Engineer: The target is small ribosomal subunit protein bS6 from Chloroflexota, possibly just one domain of it. The site is a sheet face and its edge strand, with neighbouring loops and a helix.

Target sequence: MFSRVLYSAVAKITKSKRKELFFLGDRKRNYELVMALTPVVNEAEAETIVENVTEFVSNQGGEVTESETWGIRRLSYPIKNFQEGNYVRTLLSIDASSVDELDRTLQANEEILLHMVSRI

Starting minibinder, 71 residues: EPEDYFRFAGEPPSLSPIERVARKYNFVANMYEDVLKQVARRGATPQDEAELRFYERFLAHLRERYLELLQ

Modelled complex:
């Protein structure tokens, strides 16, 4: 009597909940971030910038998995009158919907001459 | 939703979209070639390989963007 219709409704609800869990779990993606920092930033200041990025990513439910300095590079053309940048590479996992806010956060930091974020 | 971001501090506001893409492409292409020259001289390190792969990905995306803007 009651079970055929309810079974069908329950099956639909269960499928919908699986979609929600799948949606939440599968929205994180791997990104590679490269920042060129102004060369007047020392090692401790550079570490603080990386820590701020790490905190932002963690606050969005993501994770920074690697961070490494690529070192000083000559820029193809000057940015804010600097001819060199200190390149830092960061690997991270973050919800795709949070990448826009990451971009704005990086753009607001005047010690970052450029940043490049790419999905892996 | 965009999946790739490339921002310069103080970018001139007068550039057209296609000019912005072309300048970014040339910037990354020059960085890419600089790494290739170093690799040719001393061999590749794991860092060099990661850097080259990153630039190759960006060059491909910028090329696609450029072609889209031509249409």
């Amino acid at each position: 009597m009651f079970s055929r219709v309810l079974y069908s409704a329950v099956a639909k609800i269960t499928k919908s909940k699986r979609k929600e869990l799948f949606f939440l779990g599968d929205r994180k993606r791997n990104y590679e971030l490269v920042m060129a920092l102004t060369p007047v930033v020392n090692e401790a200041e550079a570490e603080t910038i990386v820590e701020n990025v790490t905190e932002f990513v963690s606050n969005q439910g993501g994770e920074v998995t690697e961070s490494e300095t690529w070192g000083i590079r000559r820029l193809s053309y000057p940015i804010k009158n600097f001819q060199e940048g200190n390149y830092v590479r960061t690997l991270l996992s973050i919800d795709a919907s949070s990448v826009d806010e990451l971009d704005r956060t990086l753009q607001a930091n005047e010690e970052i001459l450029l940043h490049m974020v790419s999905r892996i | 939703e965009p999946e790739d971001y490339f921002r310069f501090a103080g970018e001139p506001p007068s550039l057209s979209p296609i000019e912005r893409v072309a300048r970014k492409y040339n910037f990354v292409a020059n960085m890419y070639e600089d790494v290739l020259k170093q690799v040719a001289r001393r061999g590749a390190t794991p860092q060099d390989e990661a850097e080259l792969r990153f630039y190759e990905r960006f060059l491909a995306h910028l090329r696609e963007r450029y072609l889209e803007l031509l249409q």

Analyst: Every structure and outcome here is computed, so nothing said about binding is a measurement. The binder's strand pairs with the target's edge at L113, H115 and V117. Its first helix meets the target loop around S76, and its second covers target W70 and M116.

Engineer: What about E3Q with F54Y? Loop residue E3 grazes target V117 and S118, while F54, in the second helix, rests on target E32, V34, W70 and M116.

Analyst: That mutant ranks far lower than the start. Q3 has no lasting contact, and Y54 keeps its neighbours and adds a hydrogen bond to the target's M116 backbone. Burying a hydroxyl may cost more than that bond repays, though neither swap is isolated.

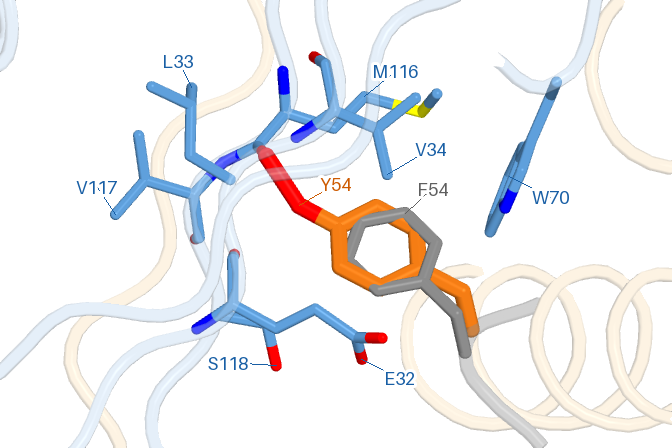
F54Y near target V34, W70 and M116, with the old side chain gray, the new one orange and target residues blue. The close-ups each come from a single predicted structure, whose polar contacts are dashed; a bond that most other predictions lack is treated as absent in the text.

Engineer: And F54R alone, in that same pocket?

Analyst: It is predicted to be very harmful. The binder cannot be placed reliably, probably because a charged side chain suits the greasy surface of target V34, W70 and M116 poorly.

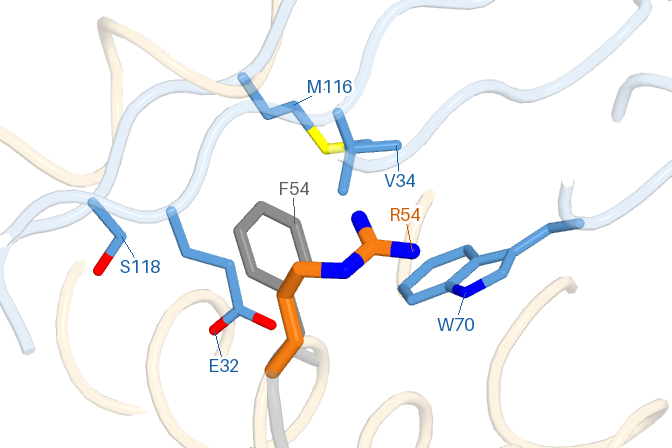
F54R laid onto the earlier pose, near target E32, W70 and M116.

Engineer: How about F8M with M31E? Strand residue F8 lies against target Y77, I79 and L114, and first-helix M31 against target R73 and Y87.

Analyst: This scores far below the start. M8 makes no stable contact, E31 only brushes target R74, and binder F58 leaves target V117. Lost packing could explain it, but the blame cannot be divided.

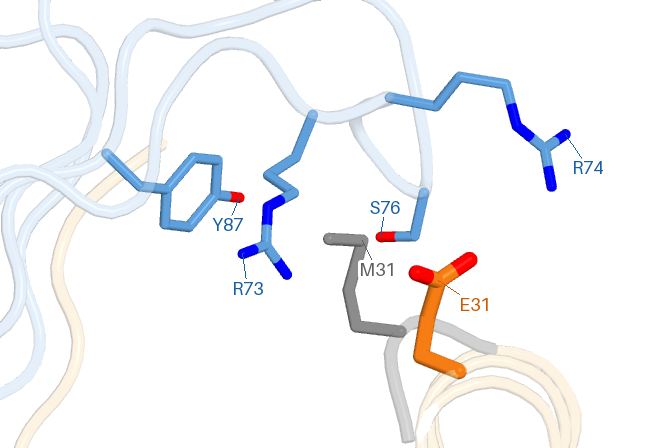
M31E beside target R73, R74 and Y87.

Engineer: What does A9K do? A9, just past the strand, touches target K80 and pairs backbones with target L113.

Analyst: It ranks higher and becomes the current lead. K9 keeps those contacts, reaches target E110, and hydrogen bonds to the backbone of target L106, Q107, N109 and I112. Its amine likely caps the carbonyls exposed where the target helix ends.

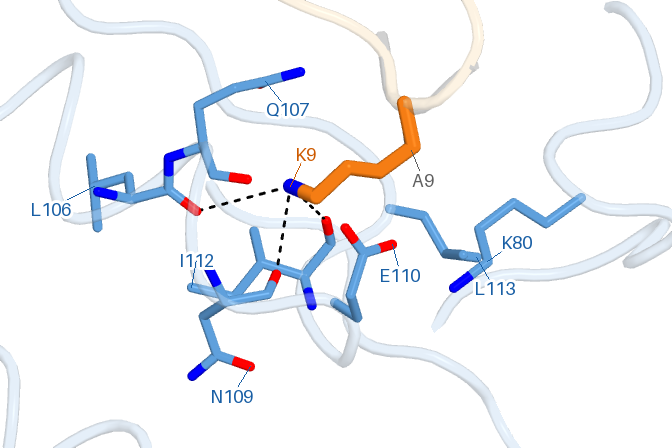
A9K beside target L106, Q107, N109 and I112.

Engineer: Take E1I, F6K and R57V. Terminal E1 skims target A96, strand residue F6 covers target L114 and M116, and second-helix R57 forms a salt bridge with target E32.

Analyst: Predicted affinity is much lower, and no dependable arrangement emerges. Putting charge on a hydrophobic patch or removing the salt bridge could each contribute.

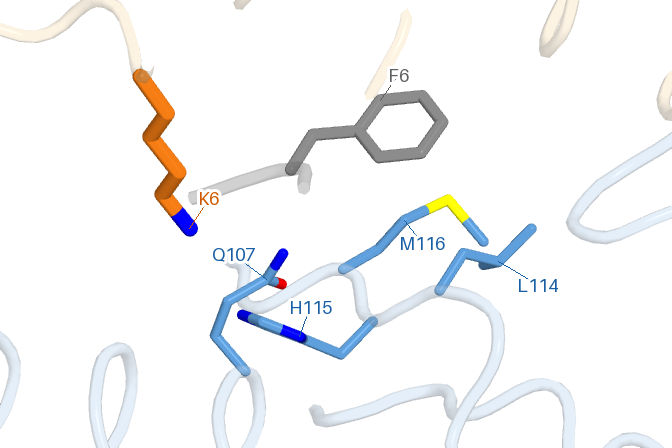
F6K laid onto the earlier pose, near target L114 and M116.

Engineer: What about E3N, R7S and M31Q? E3 grazes target V117, and M31 meets target R73 and Y87. Strand residue R7 bridges to target D103, touches Q107 and pairs backbones with H115.

Analyst: The mutant scores above the current lead, and all three swaps carry forward. N3 pairs backbones with target R119. S7 keeps its pairing and hydrogen bonds to target D103, while Q31 bonds to target S76 and Y87. Extended pairing and a better polar fit may both help.

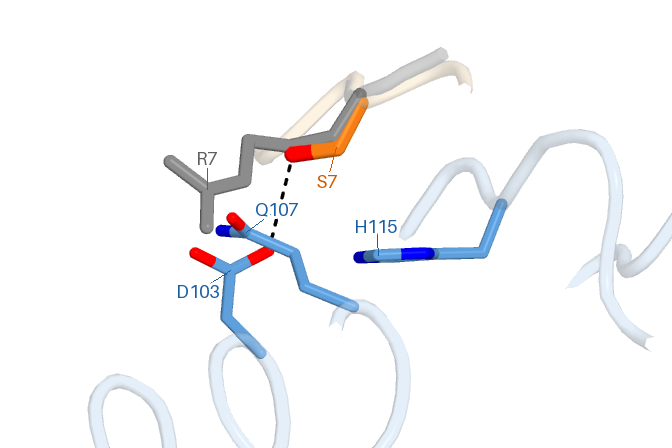
R7S beside target D103, Q107 and H115.

Engineer: And E1D with F27S? E1 now forms salt bridges with target R27, R29 and R119. F27, in the first helix, nestles against target L75, S76, Y77 and L114.

Analyst: Together they rank far lower, leaving the binder's placement uncertain. Losing the ring while shortening the acid may remove too much support from this particular design.

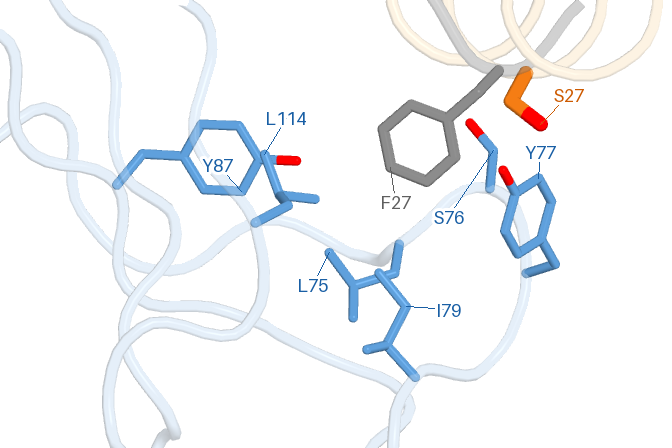
F27S laid onto the earlier pose, near target L75, Y77 and L114.

Engineer: Suppose E1D comes with F8W instead. F8 currently touches target Y77 and L114.

Analyst: The ranking hardly moves, so the current lead stays. D1 loses the salt bridges, W8 retains only target L114, and binder F6 regains that same leucine. The terminal bridges appear dispensable here.

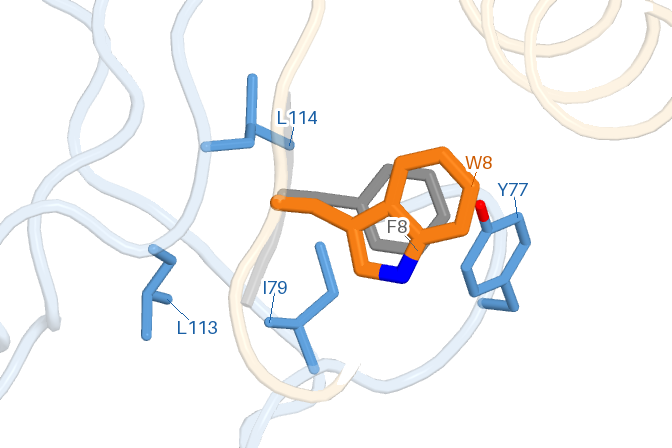
F8W beside target Y77, I79 and L114.

Engineer: What of Y5K, F6V and R57W? Strand residue Y5 lies on target V99, D100, D103 and V117, hydrogen bonding to D100. F6 covers target M116, and R57 bridges to target E32.

Analyst: The combination is predicted to be very harmful, with no trustworthy model of the complex. Stripping two rings from the strand plausibly undermines its packing, although the bulky W57 could also matter.

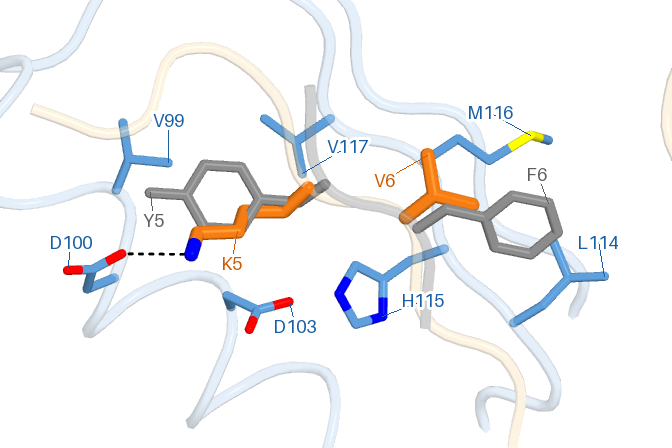
Y5K and F6V near target V99, D100, M116 and V117.

Engineer: How does F8M fare with A50E? F8 touches target Y77 and L114, and second-helix A50 scarcely reaches target W70.

Analyst: Predicted affinity is higher, making this the current lead. M8 contacts target Y77, I79 and L114. E50 hydrogen bonds to target W70 and bridges to R89, despite the target's nearby acidic E68. Binder R53 gains a bridge to target E32, though it approaches the like-charged R89. The new charge pairs may drive the gain, and methionine is evidently acceptable in this company.

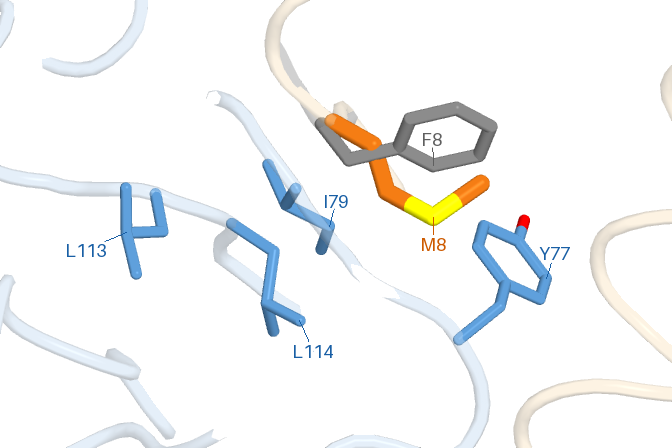
F8M beside target Y77, I79 and L114.

Engineer: What about E64I? E64, late in the second helix, has no persistent target contact.

Analyst: It scores level with the current lead and is not kept. I64 finds no partner either, which probably explains the indifference.

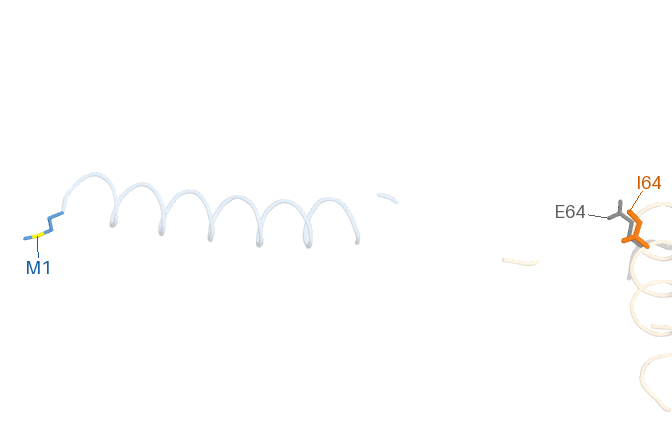
E64I with target M1.

Engineer: And V28W? V28, in the first helix, just brushes target M116.

Analyst: That ranks far lower. W28 reaches target Y87 and L114, and binder D4 meets target S118. However, binder Y5 loses its packing against target V117, and S7 its hydrogen bonds to target D103 and Q107. The large ring seems to lever the strand out of position.

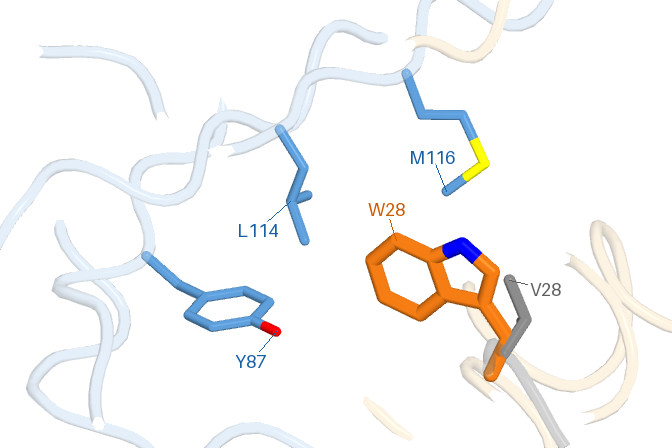
V28W beside target Y87, L114 and M116.

Engineer: What happens with L67V? L67 sits near the second helix's end, without regular target contact.

Analyst: It is predicted to be harmless, but brings no gain and is left behind. V67 likewise stays off the interface.

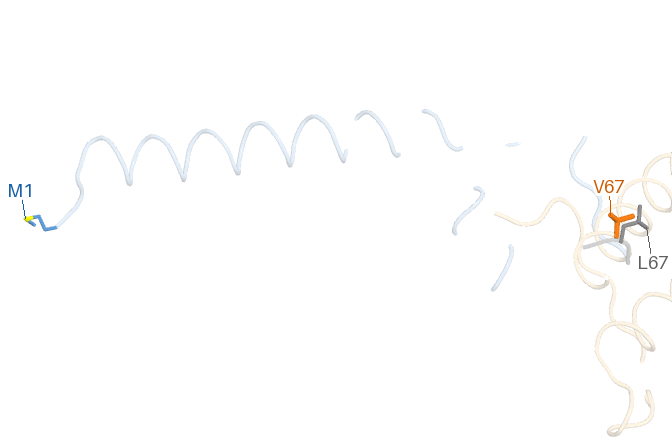
L67V with target M1.

Engineer: And E64L, back at that unengaged glutamate?

Analyst: Predicted affinity is essentially unchanged, and the current lead stands. L64 has no stable partner, while binder N30 picks up target S76 to no evident benefit.

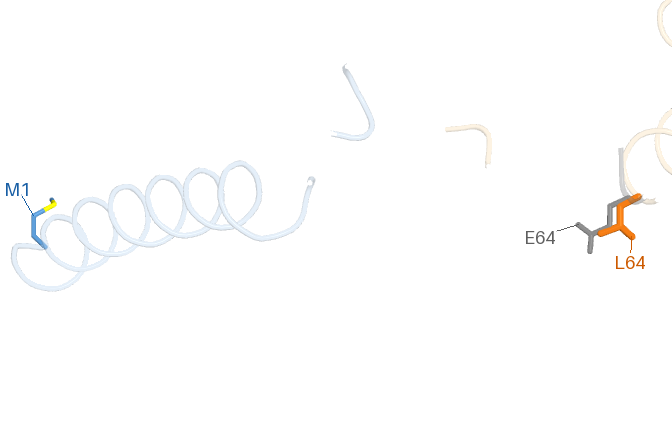
E64L with target M1.

Engineer: Consider M8H, Q31R and E68R. M8 lies on target Y77, I79 and L114, Q31 hydrogen bonds to target R74 and S76, and the binder's second-helix E68 holds no target contact.

Analyst: This mutant scores far below the current lead and cannot be positioned with confidence. R31 may be repelled by target R73 and R74, and histidine may be too polar for its patch.

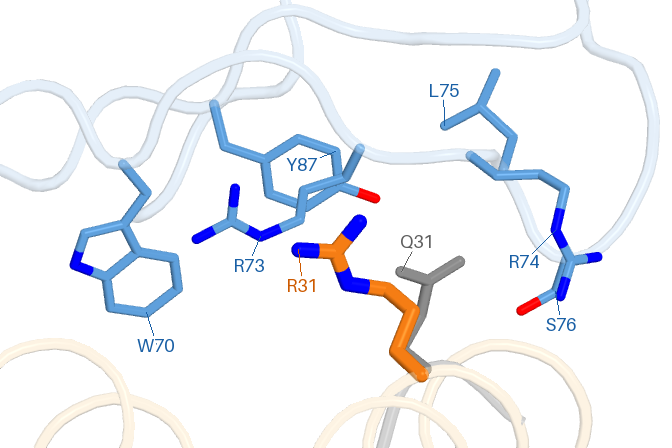
Q31R laid onto the earlier pose, near target R73, R74 and S76.

Engineer: What does D4F do? D4, on the strand, only skims target V117.

Analyst: It is predicted to be helpful and joins the current lead. F4 merely grazes target V117 and S118, while binder H61 gains a hydrogen bond to S118. Direct contacts explain little; phenylalanine's greater preference for strands might contribute.

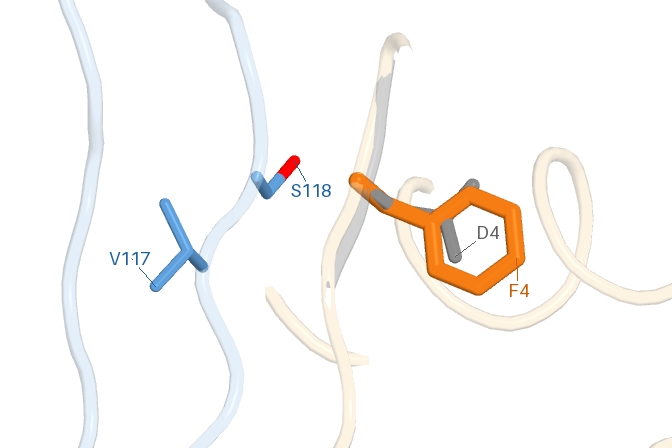
D4F beside target V117 and S118.

Engineer: How about F27S, D34Y and F58W? F27 rests on target L75, S76, Y77 and L114. First-helix D34 bridges to target R74, and second-helix F58 covers target M116, V117 and S118.

Analyst: They rank about even with the current lead and are not adopted. S27 gives up most of the packing, Y34 leans on target R73, and W58 keeps its neighbours while hydrogen bonding to target S118. Binder N3, F4 and K9 gain contacts as E1 and S7 lose some. The gains may offset the losses, so F27 is not always required.

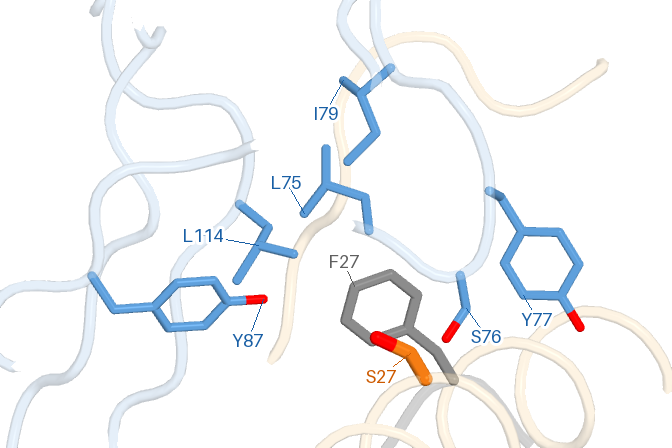
F27S beside target S76, Y77 and L114.

Engineer: And N3K, Q47I and E50S? N3 pairs backbones with target R119. Second-helix Q47 touches target W70 and bonds to its backbone, while E50 engages target W70 and R89.

Analyst: The set is predicted to be harmless, without displacing the current lead. K3 preserves the pairing, I47 still touches target W70, and S50 hydrogen bonds to target R89. Relief from repulsion by target E68 may balance the lost salt bridge.

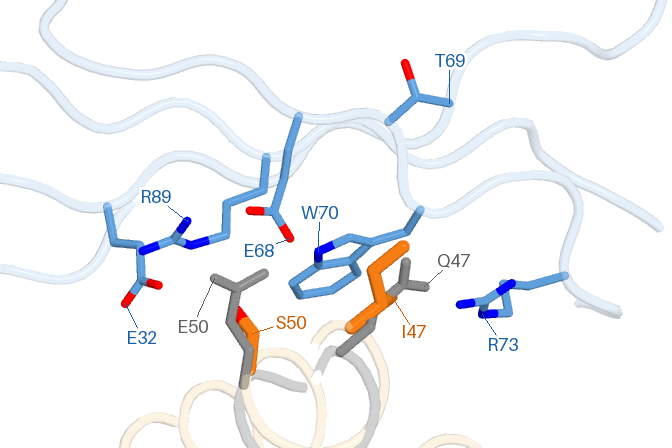
E50S and Q47I near target E68, W70 and R89.

Engineer: Which design comes out best overall?

Analyst: The one carrying E3N, D4F, R7S, F8M, A9K, M31Q and A50E. It ranks far higher than the start, with a confidently predicted interface.

Its sequence: EPNFYFSMKGEPPSLSPIERVARKYNFVANQYEDVLKQVARRGATPQDEEELRFYERFLAHLRERYLELLQ

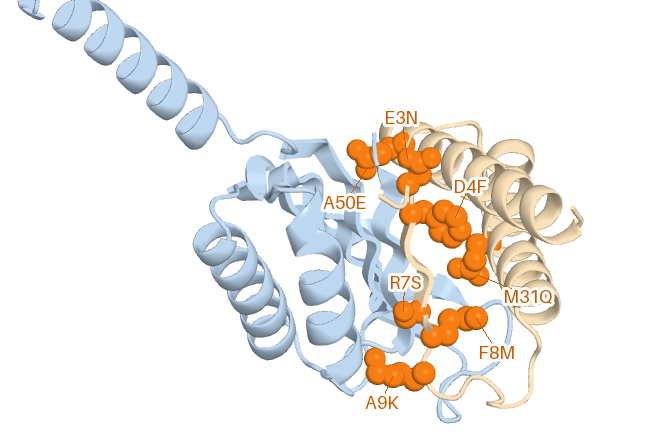
The final complex, with the target pale blue, the binder pale orange and side chains changed from the start as orange spheres.

Engineer: So what does this target want from a binder?

Analyst: The predictions favor backbone pairing along the target's edge through binder positions 3, 5, 7 and 9. Lysine at 9, reaching the target's helix end, and phenylalanine at 4 are the individually supported gains. The best design also keeps rings at 5 and 6 and a hydrophobic side chain at 8.

On the binder's helices, they favor phenylalanine at 54 and an aromatic at 58, around target M116. Neutral, hydrogen-bonding glutamine at 31 and a partner for target R89 at 50 fit well, though both arrive alongside other swaps. The ring at 27 packs broadly but can go in some combinations, while the swaps at 64 and 67 make little difference.

The models argue against arginine at 54 and tryptophan's bulk at 28. Less certainly, they disfavor a hydroxyl at 54 and charge at 5, 6 or 31. New contacts seem worthwhile only when the existing interface stays well seated.